# An antibody interface on an Actinomadura aldehyde dehydrogenase family protein

This site poses a problem of mixed chemistry. Tyrosines and a valine on its strands offer surfaces to bury, while acidic and basic side chains lie close by and need polar partners if they are shielded from water. The target is an aldehyde dehydrogenase family protein from Actinomadura, possibly a single domain of it, and the binder is an antibody Fv.

Target: MDNETTARASRRWEALEFDADGKYWTARLSGRLSGREIAAGLESVVYGPDADACVREAARQDRMWAEFPLRADDRDGARRRLHYLAGGAV

Starting Fv: VH: EVQLVESGGGLVQPGGSLRLSCAASGFSDSNNDTHWVRQAPGKGLEWVAVVIGRYGFTNYADSVKGRFTISADTSKNTAYLQMNSLRAEDTAVYYCSRLDPTNDPKDGYWGQGTLVTVSS VL: DIQMTQSPSSLSASVGDRVTITCRASQDISFGLAWYQQKPGKAPKLLIYSAEERSSGVPSRFSGSRSGTDFTLTISSLQPEDFATYYCQQKNFSPSRGTFGQGTKVEIK

Co-folded model of the target and the binder:
């Protein structure tokens, strides 16, 4: 059986892990969030009852993250984040 | 305006049970995790349990696994800690906490605590 | 299970001193670490979240940093009101535990 802990939801997230005690999947953010991003509801950890659900939660967080600069009308910032998610170079 | 209010503490004999409540108000984020953290007299902070986000996943410290059950009732914006088979070492002030600062951290993510005394 | 090893367990310092408190996580926890200050009879007060971000109203003399699994709380110039016990805590992390370090009591020398 393939080791499911090697899969990453996106380049923003570390590999998915299964919590054997709680019997759920989880992934943690590779980087950090600003205080304003946290206040806006962005999460540094996502959860799911299965790996696919966990990936979907991470994708939702990635979308919120990419859209976050628009709160300050920063279209260039939002564009850079979308580019990063699509595999764009730094 | 973020508030967490614990209740349900008291004196109980070993082997007994108690149910603690953590009533939350002022929270705008549906993804808030609720934790229970305890502190025995003169001792450090010990994390006890968590109920996680919209799926309601739970996890527990090894010291309470199998004896304590955390749950949430989203319709009442309240989390609960059911404590069974209580032991003297469970004597502590029990705090509920939102330890992920998804709301304004300056308002604090901790209640005032409720004292549980387990005495033979 | 993630264990948080906090050091030192206590220290004595004078007003004006630079104080450094360390926590080591037994596994990579990314930036999922918080620092708390607790005075006797009070609930803990959040100082630092996401390893390096000061909570609102926390003086700039408090700072947090991360190097891998090593986390540091620094008080650049200790003040009389800073004599307290400090705790680190890992947060929102698999295996999903909000475990605390043992605490560091900062006392007047």
């Amino acid at each position: 059986m393939d080791n499911e802990t090697t899969a990453r939801a996106s380049r923003r997230w570390e590999a998915l892990e299964f919590d054997a005690d709680g019997k759920y999947w989880t992934a943690r953010l590779s980087g950090r969030l600003s205080g304003r991003e946290i206040a806006a509801g962005l999460e540094s950890v996502v959860y799911g009852p299965d790996a696919d659900a966990c990936v979907r939660e991470a994708a939702r967080q990635d979308r919120m993250w990419a859209e976050f600069p628009l709160r300050a009308d920063d279209r260039d910032g939002a564009r850079r984040r979308l580019h990063y998610l699509a595999g764009g170079a730094v | 305006e973020v508030q967490l209010v614990e209740s349900g503490g008291g004196l109980v004999q070993p082997g007994g049970s108690l149910r603690l409540s953590c009533a939350a108000s002022g929270f705008s984020d549906s993804n808030n995790d609720t934790h229970w953290v305890r502190q025995a007299p003169g001792k450090g902070l010990e994390w006890v349990a968590v109920v996680i986000g919209r799926y309601g996943f739970t996890n527990y410290a090894d010291s309470v696994k199998g004896r304590f059950t955390i749950s949430a009732d989203t319709s009442k914006n309240t989390a609960y800690l059911q404590m069974n088979s209580l032991r003297a070492e469970d004597t502590a002030v029990y705090y509920c906490s939102r330890l992920d600062p998804t709301n304004d951290p300056k308002d604090g993510y901790w209640g005032q605590g409720t004292l549980v005394t387990v005495s033979s | 299970d993630i264990q948080m090893t906090q050091s030192p367990s206590s220290l004595s310092a004078s007003v004006g001193d630079r104080v450094t408190i360390t926590c080591r996580a037994s596994q990579d926890i990314s930036f999922g670490l918080a620092w708390y200050q607790q005075k006797p009879g009070k609930a803990p007060k959040l100082l630092i979240y996401s390893a390096e971000e000061r909570s609102s109203g926390v003086p700039s003399r408090f700072s947090g940093s991360r190097s891998g699994t090593d986390f540091t709380l620094t008080i650049s110039s200790l003040q009389p009101e800073d004599f307290a016990t400090y705790y680190c805590q890992q947060k929102n992390f698999s295996p999903s535990r909000g475990t605390f370090g043992q605490g560091t009591k900062v006392e007047i020398k």

All structures and effects on binding are computed estimates, and none has been tested experimentally. Numbering is sequential along each chain rather than by an antibody scheme, and residues without a heavy-chain or light-chain label belong to the target. Each variant is compared with the template, the best design so far.

## The heavy-chain and light-chain loops around the strands

The first variant changes heavy-chain arginine 54 to lysine, heavy-chain phenylalanine 57 to isoleucine and light-chain serine 96 to proline. The arginine pairs with Glu57, the phenylalanine covers Tyr24, Tyr47, Gly48 and Pro49, and the serine grazes Asp19 and both tyrosines. Predicted binding is weaker, so the template stands. The isoleucine retains both tyrosines, but the lysine finds no steady partner and the pose shifts, breaking polar links to Asp19, Asp21 and Tyr24. These polar losses may explain the decline.

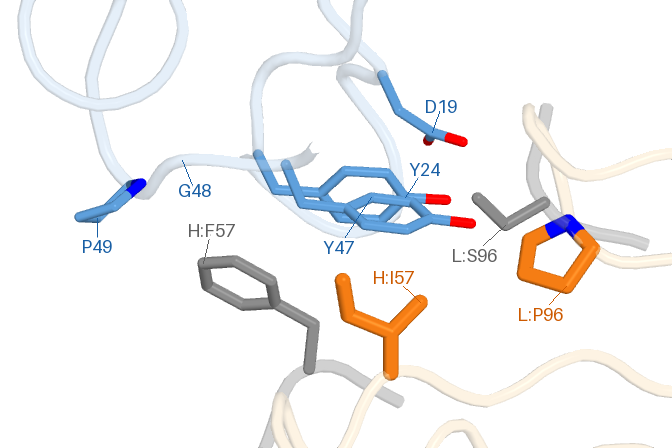
Heavy-chain phenylalanine 57 to isoleucine and light-chain serine 96 to proline near Tyr24 and Tyr47, with old side chains gray, new ones orange and target residues blue. Dashes in these pictures mark polar contacts in a single prediction; a bond that most other predictions lack is treated as absent in the text.

Next come heavy-chain aspartate 29 to arginine, tyrosine 55 to valine and proline 101 to tyrosine. Of these, only the tyrosine is well engaged, lying against Pro49 and hydrogen-bonding to Glu57. The variant is expected to be a much weaker binder and is dropped. No reliable pose emerges, perhaps because valine lacks both the ring and the hydroxyl.

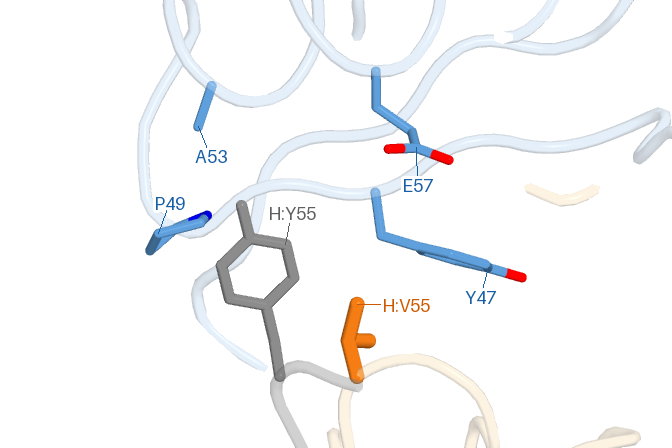
Heavy-chain tyrosine 55 to valine near Pro49 and Glu57.

Heavy-chain threonine 58 to glycine accompanies light-chain glutamate 52 to asparagine, phenylalanine 93 to proline and arginine 97 to asparagine. The threonine brushes Gly22 and Tyr24, while the other three meet Arg32, Arg28 and Asp21, respectively. The set is predicted to destabilize the complex severely and is discarded. The Fv cannot be placed with confidence, plausibly because two salt bridges are removed together.

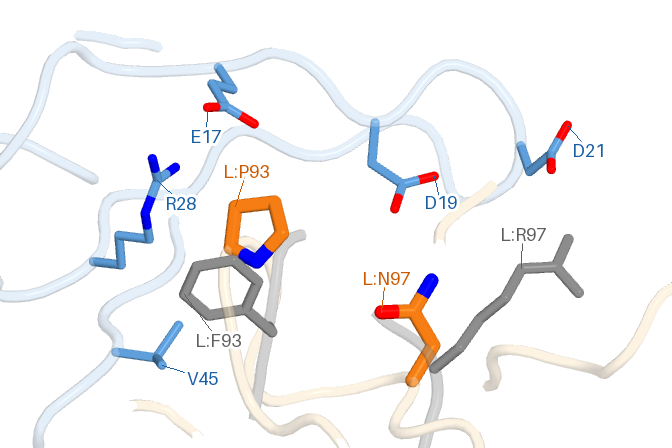
Light-chain phenylalanine 93 to proline and arginine 97 to asparagine, overlaid on the template's pose near Arg28 and Asp21.

## The Arg32 loop and the Tyr24–Tyr47 surface

Heavy-chain threonine 102 to glutamine joins light-chain glutamate 52 to aspartate and glutamate 53 to tyrosine. Light-chain Glu52 pairs with Arg32, whereas the threonine skims Ala39 and Glu43 and light-chain Glu53 skims Gly35. The modelled interface improves, and all three mutations enter the template. The aspartate preserves the salt bridge, and the glutamine has no steady contact. The tyrosine lies across Arg32, Ser34, Gly35 and Ile38 and hydrogen-bonds to Arg32 and the Leu33 backbone. Its broad ring and polar tip probably supply the gain, although it is not tested alone.

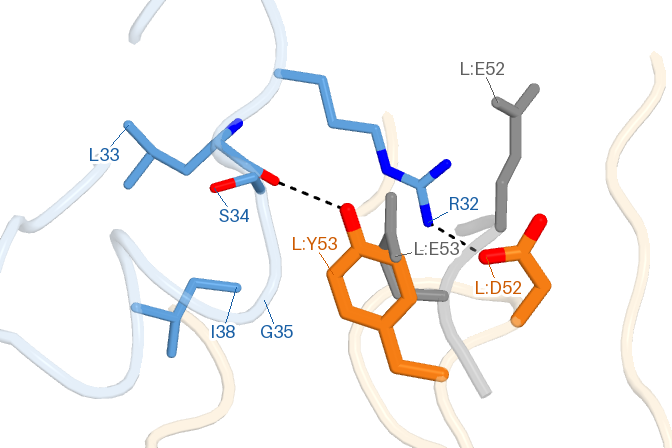
Light-chain glutamate 53 to tyrosine and glutamate 52 to aspartate beside Arg32, Gly35 and Ile38.

The following variant combines heavy-chain phenylalanine 57 to tryptophan and glutamine 102 to threonine with light-chain serine 30 to glutamate. The phenylalanine rests on Tyr24, Tyr47, Gly48 and Pro49, and the other two contribute little contact. Predicted binding is far weaker, leaving the template unchanged. No dependable pose is found; tryptophan may be too bulky here.

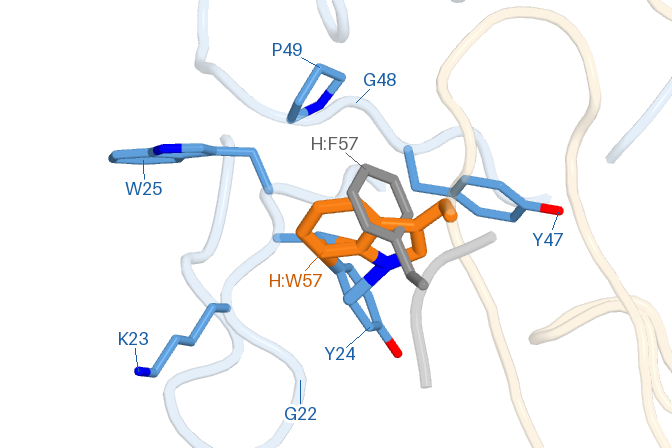
Heavy-chain phenylalanine 57 to tryptophan near Tyr24, Tyr47 and Pro49.

Heavy-chain phenylalanine 57 to isoleucine returns, with heavy-chain aspartate 104 to glycine and light-chain serines 94 and 96 to proline. Apart from the phenylalanine's patch, the old contacts are faint: the aspartate grazes Ile38, and light-chain Ser94 grazes Glu17 and Thr26. This combination is predicted to strengthen binding and becomes the template. The isoleucine and light-chain Pro96 both sit on Tyr24 and Tyr47, and the existing light-chain Pro95 gains Thr26 and Val45. Three consecutive prolines may stiffen the loop into a shape that suits the strands. Two of these mutations also appear in the first variant, so their value seems to depend on context.

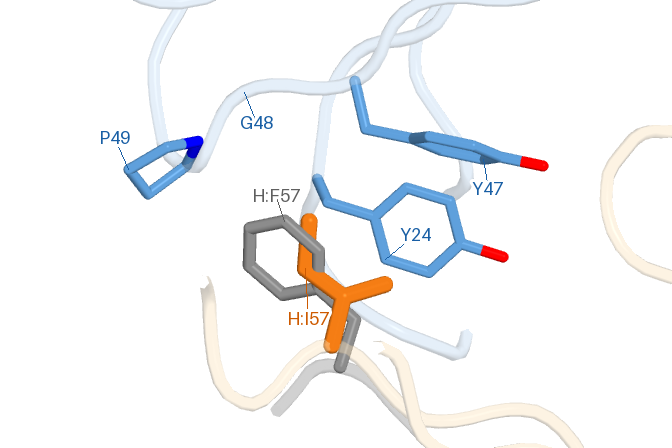
Heavy-chain phenylalanine 57 to isoleucine beside Tyr24 and Tyr47.

Heavy-chain arginine 54 to leucine, isoleucine 57 to leucine and glycine 104 to isoleucine are tried with light-chain tyrosine 53 to valine. The old residues respectively pair with Glu57, cover Tyr24 and Tyr47, brush Ile38 and span the Arg32 loop. The modelled interface deteriorates, and the template is kept. Heavy-chain Leu54 merely leans on Glu57, heavy-chain Leu57 trades Tyr47 for Pro49, and the valine reaches only Gly35. Nonpolar contact apparently cannot replace the lost salt bridge and hydrogen bonds.

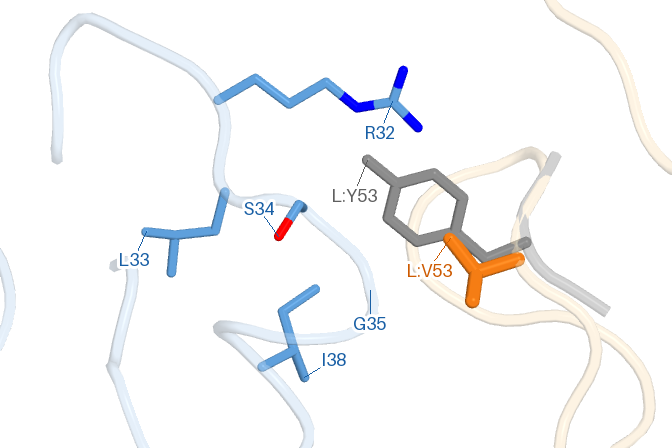
Light-chain tyrosine 53 to valine near Arg32 and Gly35.

Another variant carries heavy-chain asparagine 31 to aspartate, isoleucine 57 to asparagine and threonine 58 to valine, plus light-chain tyrosine 49 to asparagine. The isoleucine covers Tyr24 and Tyr47 and the tyrosine rests on Ile38; the others touch little or nothing. It is expected to be a far weaker binder and is set aside. Heavy-chain Asn57 gains backbone hydrogen bonds to Gly22 and Lys23 but leaves Tyr47, light-chain Asn49 leaves Ile38, and two hydrogen bonds to Arg32 vanish. The new bonds seem a poor exchange for these losses.

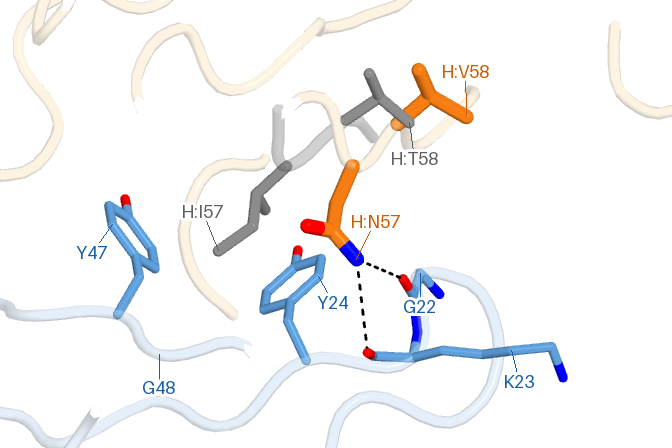
Heavy-chain isoleucine 57 to asparagine and threonine 58 to valine near Gly22, Lys23, Tyr24 and Tyr47.

Heavy-chain tyrosine 55 to lysine accompanies light-chain serine 50 to glutamate, aspartate 52 to tryptophan and tyrosine 53 to arginine. The heavy-chain tyrosine meets Pro49 and Glu57, and all three light-chain residues hold Arg32. The mutations are predicted to weaken binding greatly and are not retained. The pose is uncertain, possibly because Arg32 loses its salt-bridge partner and faces another positive charge.

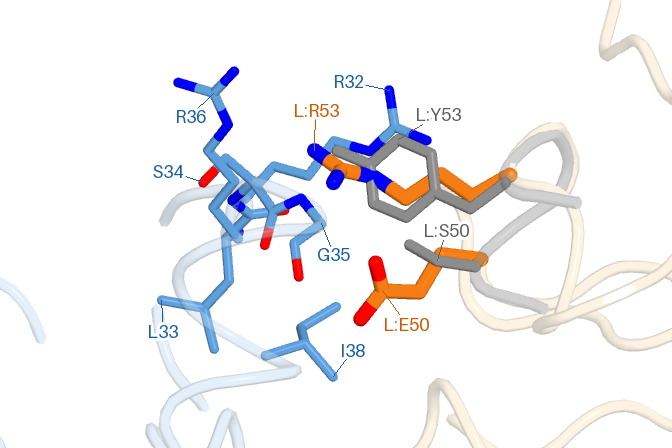
Light-chain tyrosine 53 to arginine and serine 50 to glutamate, overlaid on the template's pose near Arg32 and Ile38.

## The strand face around Val45 and Tyr47

Heavy-chain asparagine 59 to methionine comes with light-chain tyrosine 53 to leucine and proline 95 to leucine. The asparagine hydrogen-bonds to Asp19 and Tyr24, the tyrosine spans the Arg32 loop, and the proline nestles against Thr26, Arg28, Val45 and Tyr47. The modelled interface deteriorates sharply, so the template remains. Methionine touches Tyr24 without hydrogen bonding, and both leucines barely reach the target, suggesting that hydrophobicity cannot substitute for fit.

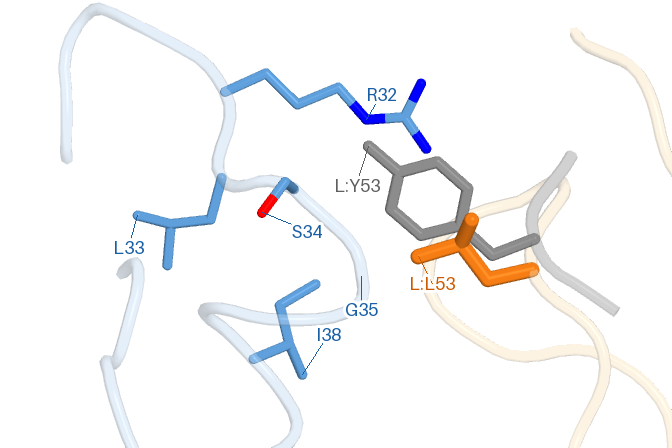
Light-chain tyrosine 53 to leucine near Arg32, Gly35 and Ile38.

Heavy-chain isoleucine 52 to valine is combined with light-chain aspartate 52 to tyrosine, asparagine 92 to tyrosine and proline 96 to asparagine. In order, the old residues contact Tyr47, Arg32, Val45, and both Tyr24 and Tyr47. Predicted binding is much weaker, and none is kept. No trustworthy pose results, perhaps because a salt bridge is removed while the strand packing is disturbed.

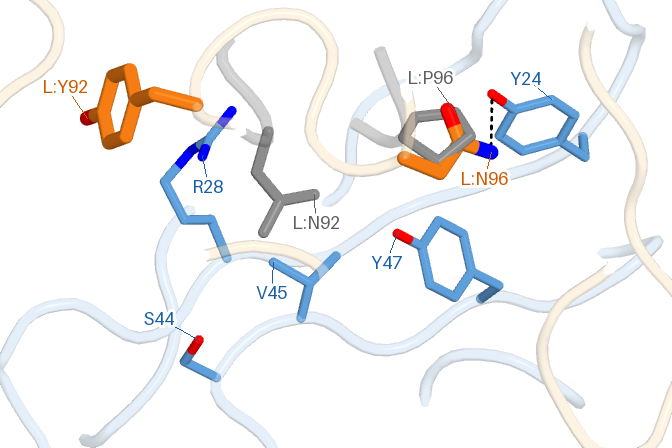
Light-chain asparagine 92 to tyrosine and proline 96 to asparagine near Tyr24, Val45 and Tyr47.

Heavy-chain isoleucine 52 to leucine joins light-chain tyrosine 49 to asparagine, serine 50 to threonine and proline 96 to tryptophan. The isoleucine and proline share Tyr47, the tyrosine meets Ile38, and the serine makes a backbone hydrogen bond to Arg32. The set is predicted to destabilize the complex markedly and is dropped. Leucine and tryptophan both reach Tyr24 and Tyr47, and threonine keeps the backbone bond. However, the asparagine leaves Ile38, light-chain Tyr53 releases Arg32, and heavy-chain Asn59 loses its bond to Tyr24. The added bulk may displace these neighbors.

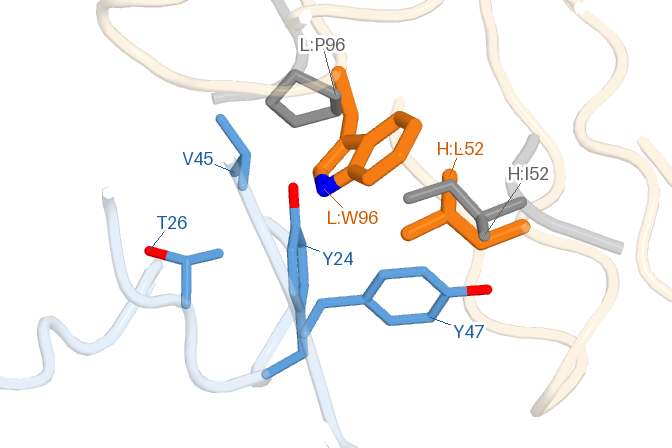
Light-chain proline 96 to tryptophan and heavy-chain isoleucine 52 to leucine beside Tyr24 and Tyr47.

## The helices bearing Glu57 and Ile38

Heavy-chain arginine 54 to lysine, tyrosine 55 to arginine and glutamine 102 to valine accompany light-chain tyrosine 49 to histidine. The first two residues hold Glu57, the glutamine grazes Ala39, and the light-chain tyrosine covers Ile38. This variant is expected to be a much weaker binder and is not adopted. It has no reliable pose; an extra positive charge near Arg60 may be one cause.

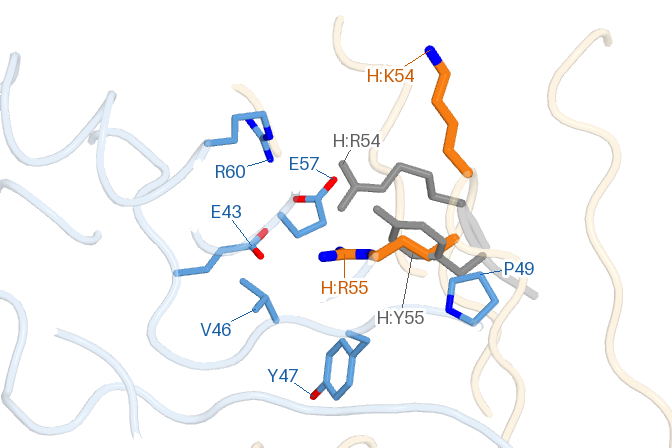
Heavy-chain tyrosine 55 to arginine and arginine 54 to lysine near Glu57 and Arg60.

Heavy-chain isoleucine 52 to tyrosine and tyrosine 55 to isoleucine are paired with light-chain tyrosine 53 to glycine. The old residues meet Tyr47, the Pro49–Glu57 patch and the Arg32 loop, respectively. Predicted binding is far weaker, and the template holds. The Fv has no clear placement, plausibly because both hydrogen-bonding tyrosines are gone.

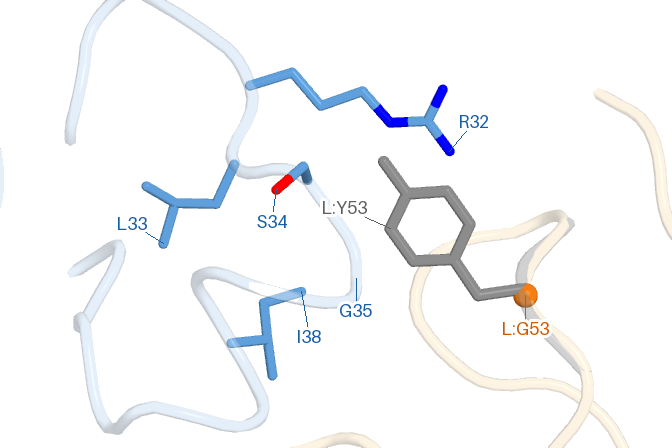
Light-chain tyrosine 53 to glycine, overlaid on the template's pose near Arg32 and Ile38.

Heavy-chain proline 101 to tyrosine appears with light-chain tyrosine 53 to aspartate and proline 95 to valine. The heavy-chain proline skims Gly41 and Glu43, the tyrosine spans Arg32 to Ile38, and the light-chain proline fits against the strands. The mutations are predicted to weaken binding severely and are discarded. With no credible pose the cause is unclear, although aspartate could not cover the ring's surface.

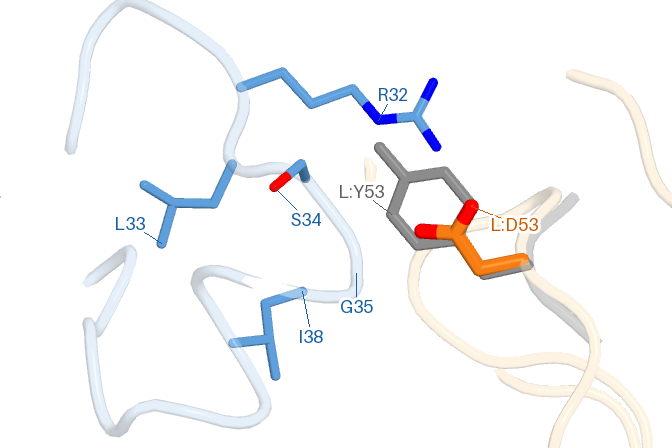
Light-chain tyrosine 53 to aspartate near Arg32, Gly35 and Ile38.

## What the site asks of a binder

The best design is the sixth variant, which has a confidently modelled interface and is expected to be a much stronger binder than the starting Fv. It carries heavy-chain Ile57, Gln102 and Gly104 and light-chain Asp52, Tyr53, Pro94 and Pro96.

Final Fv: VH: EVQLVESGGGLVQPGGSLRLSCAASGFSDSNNDTHWVRQAPGKGLEWVAVVIGRYGITNYADSVKGRFTISADTSKNTAYLQMNSLRAEDTAVYYCSRLDPQNGPKDGYWGQGTLVTVSS VL: DIQMTQSPSSLSASVGDRVTITCRASQDISFGLAWYQQKPGKAPKLLIYSADYRSSGVPSRFSGSRSGTDFTLTISSLQPEDFATYYCQQKNFPPPRGTFGQGTKVEIK

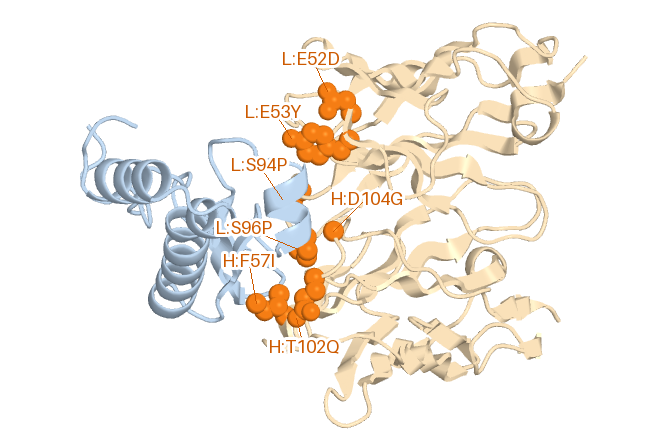
The final complex, with the target pale blue, the binder pale orange and side chains that differ from the start as orange spheres.

Because mutations always come in groups, preferences at single positions are inferences. Around Arg32 and Ile38, the predictions favor an acid at light-chain 52 and tyrosines at light-chain 49 and 53. On Tyr24, Val45 and Tyr47, they favor compact nonpolar side chains: heavy-chain Ile52 and Ile57 and light-chain Pro95 and Pro96. Glu57 appears best served by heavy-chain Arg54 and Tyr55, while heavy-chain Asn59 and Lys65 satisfy Asp19 and Asp21. The predictions disfavor tryptophan over the strand tyrosines, added positive charge near Arg32 or Arg60, and replacing the interface tyrosines or salt-bridge partners with side chains that cannot make the same contacts.